# Reading a minibinder's interface with a DUF4157 protein

The starting design is a 78-residue minibinder that lays its β-sheet against loops and helices of a DUF4157 domain-containing protein.

Target: MIFISKYLVPNGYLGITIFPFVFLKYKGLREDTVLINHENIHLKQQLEMLIIPFYLFYGIEFLIRLFQYENSYLAYRNISFEREAFFNESNLNYIKRRKFWSFLKYLRQYDF

Starting binder: QSKFKKFVEDPEVLAEFFSKQGIREYRAFRDEDGNFWIKFRYRGNEVAVGLNEDGEVVEMDEEAKEFYDKMEEFAEEQ

Co-folded model of the target and the binder:
Amino acid sequence: MIFISKYLVPNGYLGITIFPFVFLKYKGLREDTVLINHENIHLKQQLEMLIIPFYLFYGIEFLIRLFQYENSYLAYRNISFEREAFFNESNLNYIKRRKFWSFLKYLRQYDF
Amino acid sequence: QSKFKKFVEDPEVLAEFFSKQGIREYRAFRDEDGNFWIKFRYRGNEVAVGLNEDGEVVEMDEEAKEFYDKMEEFAEEQ
């Protein structure tokens, strides 16, 4: 379920996912299918992790990456959940074929 | 009509602008109201700029204000 809110979406982001909802910063972003797919991947991640454990894992991983990269944006982009979402967001069929726990494949540092 | 109308009407102008800015990853799309949207990453932020059919700004992230000024400069050179 998608809602529009400039206030719930943090600065520097255009959408966030808080299960079962997706919040978009602007109404026009409803037509950005890549963004919508990205957030829908997060819905799957949050559901399979039983919601609250997702946020705990996400926060711990963010701190680990923040220490590793010493840069908040790099830390964000290298969280396993975000790696999965960014890598697959342009594939609009990804969710249909996504297996449970697919984010686990993204826990390792990419070797580029 | 706004100086940004070229950005809405001509994909080559938009591509040239982003190439000059060194931004390789951007997406452009239209919404159901006919507004033209440009989504990109700027200085670590995901930002969007919405333009109407006449090239007037209908939405702009504050994080993209400096980029908007660069858009103005580029448009004045065209």

Binder strand 1 meets the target's Gly28–Val34 stretch, strands 2 and 3 cover target Leu14 and Tyr26, and salt bridges dot the interface. All structures and binding effects here are computed rather than measured, so they may be mistaken. Each step mutates the template, meaning the best binder so far.

## Strands 1 and 4 and a neighboring loop

Q: What happens with methionine in place of Phe29 and leucine in place of Glu59?

A: The pair is predicted to be very damaging. Phe29 lies against target Leu29, Glu31 and Asp32, while Glu59 pairs with target Lys6. The mutant has no reliable pose, and either loss could be responsible.

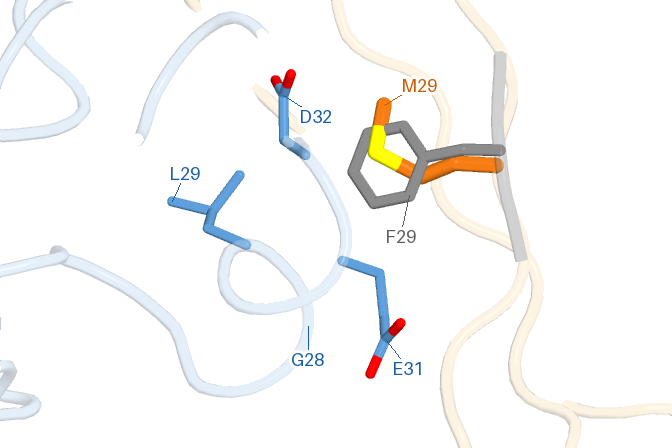
Methionine in place of Phe29 near target Leu29, Glu31 and Asp32, with the old side chain gray, the new one orange and target residues blue. The close-ups each come from a single predicted structure, whose polar contacts are dashed; the text counts only contacts that most of the models share.

Q: What about leucine in place of Asp61?

A: The model makes binding far less likely and cannot settle on a pose. Asp61 forms a salt bridge with target Lys25 and a hydrogen bond with target Tyr26. Leucine's side chain can make neither, which probably explains the result.

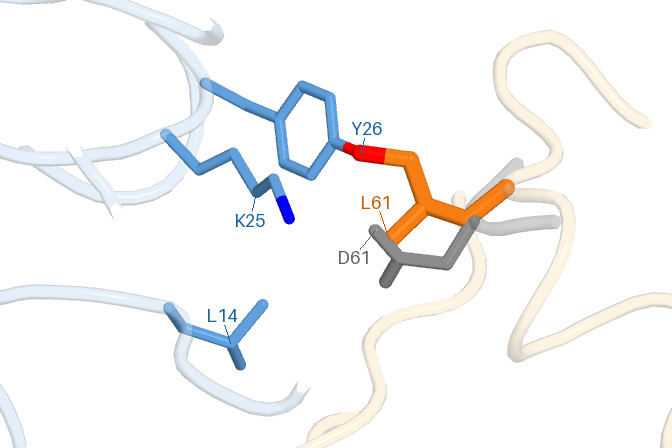
Leucine in place of Asp61, beside target Leu14, Lys25 and Tyr26.

Q: How does methionine in place of Arg30 fare?

A: It is predicted to be harmless. Both residues only graze target Glu31, so the charge seems dispensable. The template stays.

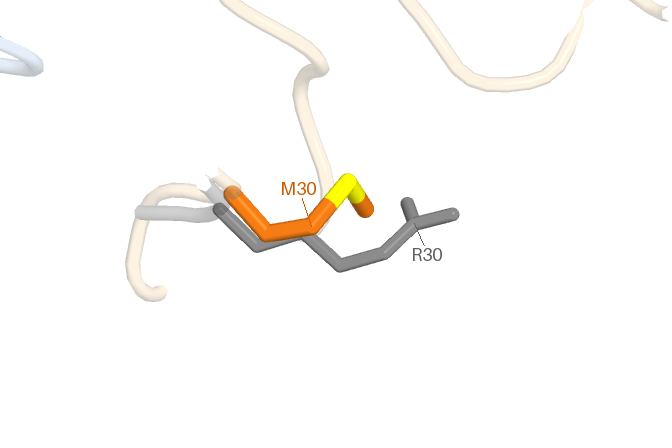
Methionine in place of Arg30, with no target residue close enough to draw.

## Around the target's Asn11–Leu14 loop and Gly28

Q: What does aspartate in place of Glu63 do?

A: It is predicted to be tolerated, without displacing the template. The shorter acid trades contact with target Asn11 for a hydrogen bond to the target's Gly12 backbone, apparently an even exchange.

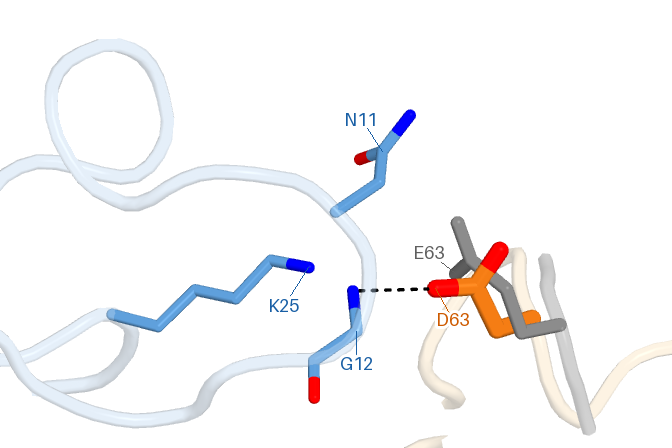
Aspartate in place of Glu63, near target Asn11 and Gly12.

Q: And aspartate in place of Glu46?

A: Predicted binding is about the same, and the template stands. Both acids touch target Leu14 and bond to target Gly12 backbone to backbone, a link that needs no particular side chain.

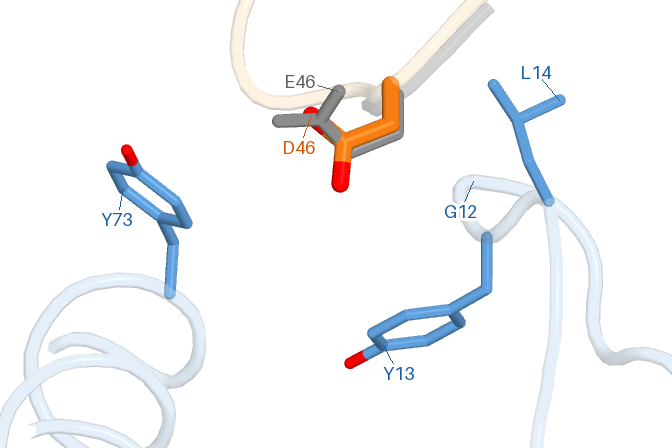
Aspartate in place of Glu46, near target Gly12, Leu14 and Tyr73.

Q: What follows from leucine in place of Asp31 and aspartate in place of Glu59?

A: Together they are predicted to destabilize the complex severely, leaving no dependable pose. Leucine may fit poorly where Asp31 meets target Gly28 and Glu31, or the shorter acid may fall short of target Lys6.

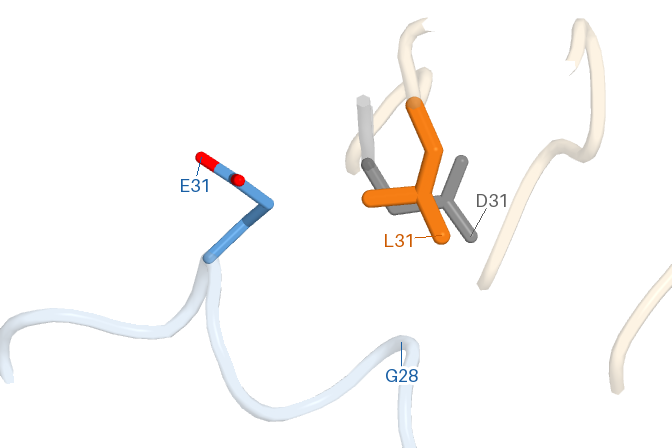
Leucine in place of Asp31, near target Gly28 and Glu31.

Q: Suppose we put serine in place of Asp31 and proline in place of Glu63?

A: The pair is predicted to be tolerated but is not kept. Serine retains contact with target Gly28, and proline with target Asn11. Binder Asp33 loses its salt bridge to target Lys27, suggesting that this bridge is optional.

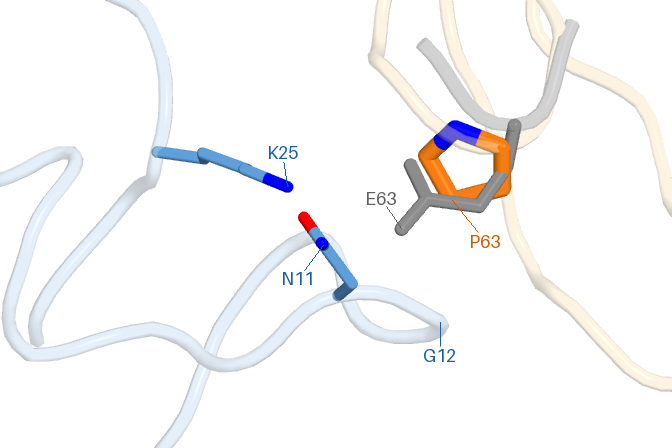
Proline in place of Glu63, near target Asn11 and Gly12.

## Helix 1 and the sheet

Q: What is the effect of alanine in place of Phe4?

A: It is predicted to be advantageous and joins the template. Neither residue in helix 1 touches the target steadily, so the contacts do not explain the gain.

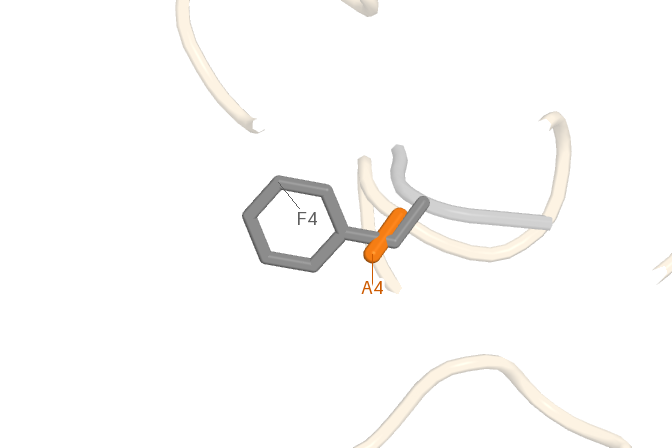
Alanine in place of Phe4, with no target residue near enough to show.

Q: What about lysine in place of Val47 and leucine in place of Ala48?

A: This is predicted to be harmful. Position 47 still only brushes target Leu14. Leu48 adds target Leu29 to alanine's partners, Leu14 and Tyr26, but binder Asp31, Trp37 and Lys39 each lose a contact. The larger side chain may wedge the surfaces apart, despite a new bridge from binder Glu25 to target Arg77.

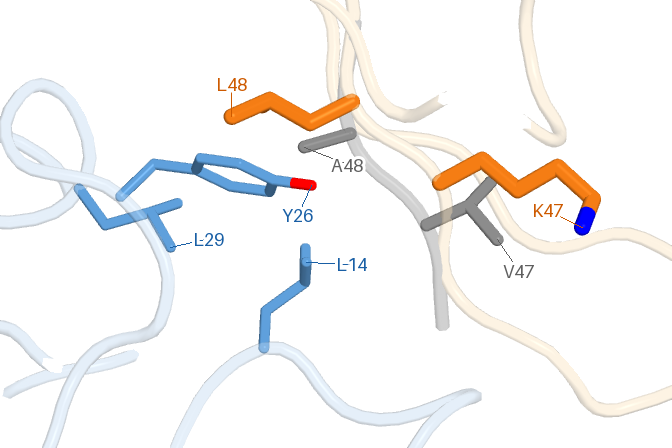
Lysine in place of Val47 and leucine in place of Ala48, with target Leu14, Tyr26 and Leu29.

Q: How do proline in place of Arg27 and arginine in place of Glu63 fare?

A: Binding is far less likely, by the model, and no trustworthy pose emerges. Glu63 hardly touches target Asn11 in this template, so position 27 is the likelier cause. Proline removes the salt bridge to target Asp32 and tends to disrupt strands.

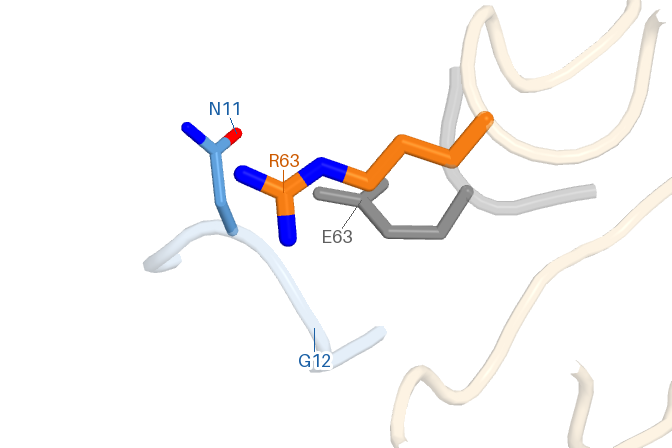
Arginine in place of Glu63, near target Asn11 and Gly12.

Q: What if we put phenylalanine in place of Arg27 and tryptophan in place of Phe29?

A: The combination is predicted to be very harmful. Phe27 makes no lasting contact, giving up target Asp32 and Val34. Trp29 bonds to the target's Gly28 backbone but leaves target Glu31. The lost salt bridge and the bulkier ring could both contribute.

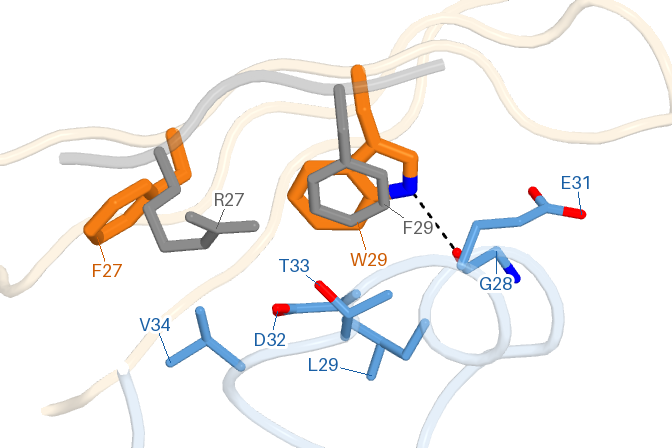
Phenylalanine in place of Arg27 and tryptophan in place of Phe29, with target Gly28, Leu29, Asp32 and Val34.

Q: What comes of methionine in place of Glu46 and proline in place of Glu59?

A: They are predicted to destabilize the complex. Met46 preserves the contacts with target Gly12 and Leu14. Pro59, however, loses target Lys6 and Tyr26, and binder Asp61 no longer rests against that tyrosine, so proline is the stronger suspect.

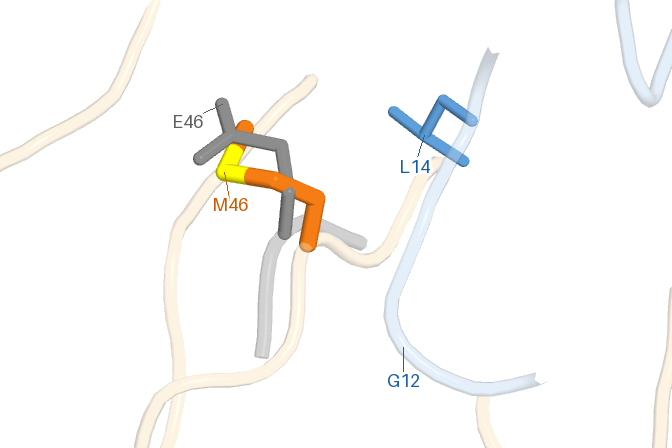
Methionine in place of Glu46, beside target Gly12 and Leu14.

Q: What does tyrosine in place of Phe29 do on its own?

A: It is predicted to be damaging. Tyrosine gains a hydrogen bond to the target's Gly28 backbone but loses target Leu29, and binder Lys39 sits less closely against target Asp32. The new bond apparently cannot repay the poorer fit.

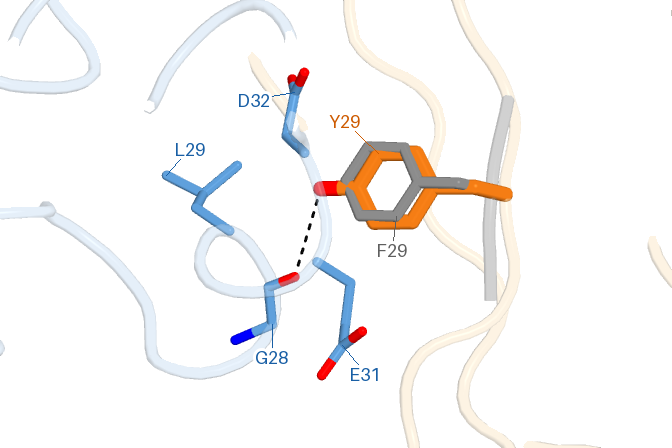
Tyrosine in place of Phe29, among target Gly28, Leu29, Glu31 and Asp32.

Q: And asparagine in place of Ala48?

A: This is predicted to be highly damaging, with no credible pose. Alanine nestles against target Leu14 and Tyr26, a spot that probably has little room for a larger group, especially a polar amide.

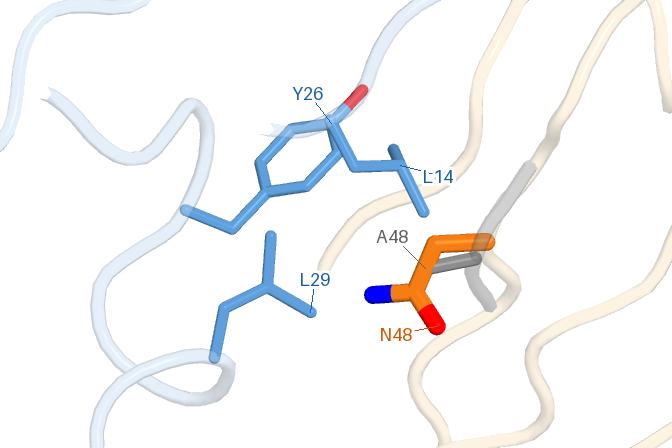
Asparagine in place of Ala48, facing target Leu14, Tyr26 and Leu29.

## Contacts with the target's helices

Q: What happens with lysine in place of Glu32 and tyrosine in place of Glu46?

A: The pair is predicted to be helpful and enters the template. Lys32 rests against target Glu31, replacing a like-charge encounter. Tyr46 keeps target Gly12 and Leu14 and adds hydrogen bonds to target Tyr73 and Arg77. Either mutation could supply the gain.

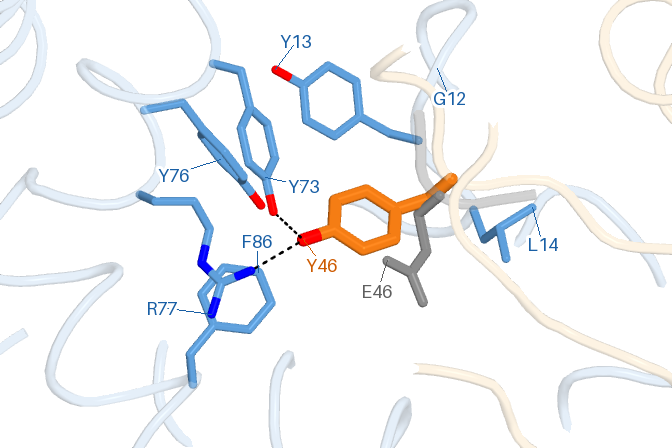
Tyrosine in place of Glu46, with target Gly12, Leu14, Tyr73 and Arg77.

Q: How about valine in place of Asp31 and leucine in place of Asp33?

A: This is predicted to destabilize the complex greatly. Val31 still meets target Gly28 and Glu31, while Leu33 loses only a faint touch on target Lys27. These contacts leave so large a drop unexplained.

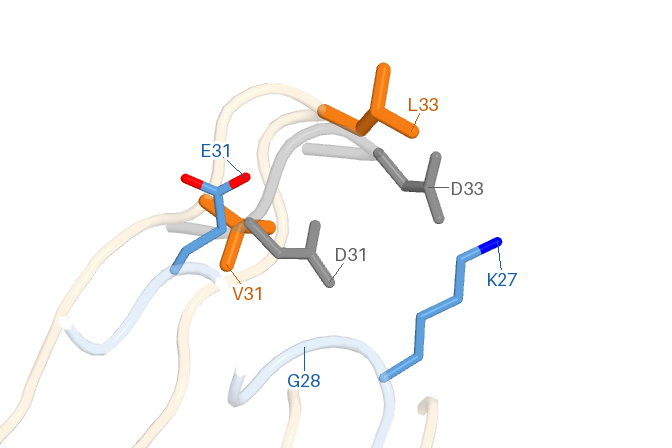
Valine in place of Asp31 and leucine in place of Asp33, near target Lys27, Gly28 and Glu31.

Q: What results from histidine in place of Phe29 and leucine in place of Val47?

A: This binder is more likely to bind, by the model, and becomes the template. His29 bonds to the target's Gly28 backbone while keeping target Leu29, Glu31 and Asp32. Binder Lys39 gains target Leu29, though binder Tyr46 loses target Tyr73. Leu47 scarcely reaches target Leu14, so the compact histidine ring plausibly matters more, but it is not tested alone.

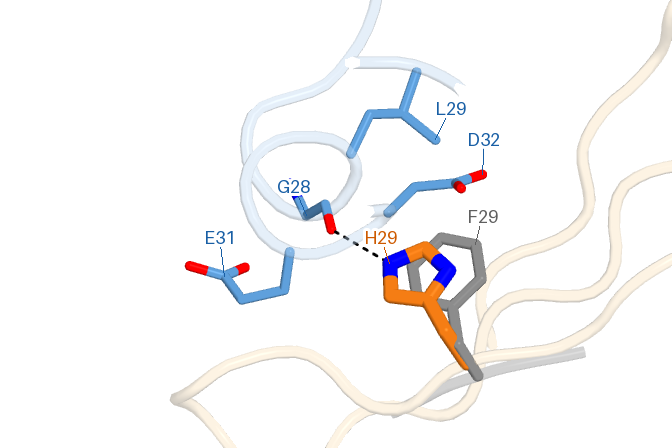
Histidine in place of Phe29, among target Gly28, Leu29, Glu31 and Asp32.

Q: What about phenylalanine in place of Arg27 and glutamine in place of Glu59?

A: They are predicted to be severely harmful. Phe27 touches target Asp32 and Val34, and Gln59 touches target Tyr26, but the salt bridges to target Asp32 and Lys6 are gone. Binder Arg41 also loses its hydrogen bond to target Tyr73. Mere contact seems a poor substitute for paired charges.

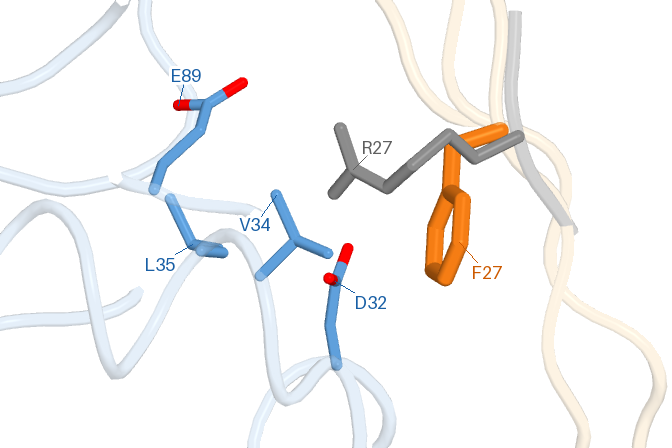
Phenylalanine in place of Arg27, near target Asp32 and Val34.

## The whole interface

The best design carries Ala4, His29, Lys32, Tyr46 and Leu47. It has a confidently modelled interface and is predicted to be far more likely to bind than the start.

Final binder: QSKAKKFVEDPEVLAEFFSKQGIREYRAHRDKDGNFWIKFRYRGNYLAVGLNEDGEVVEMDEEAKEFYDKMEEFAEEQ

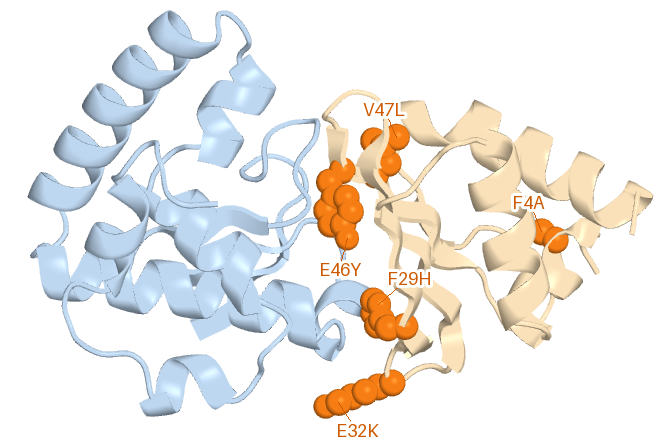
The final complex, with the target pale blue, the binder pale orange and side chains that differ from the start as orange spheres.

The predictions favor a small, nonpolar residue at binder position 48, against target Leu14 and Tyr26, with binder Trp37 alongside. Complementary charges surround it: binder Arg27 and Lys39 for target Asp32, Glu59 for target Lys6, and Asp61 for target Lys25. Of these, Lys39 is never varied, and positions 27 and 59 change only alongside other mutations.

They also favor a compact ring at binder position 29 that bonds to target Gly28 without giving up target Leu29. Position 46 bonds to target Gly12 through its backbone and accepts tyrosine, which is favored together with lysine at 32, opposite target Glu31. Positions 30 and 63 appear more forgiving.

The models argue against removing the charges at 27, 59 or 61, enlarging Ala48, using bigger rings at 29, or placing hydrophobic side chains at 31, although that last warning rests only on paired mutations.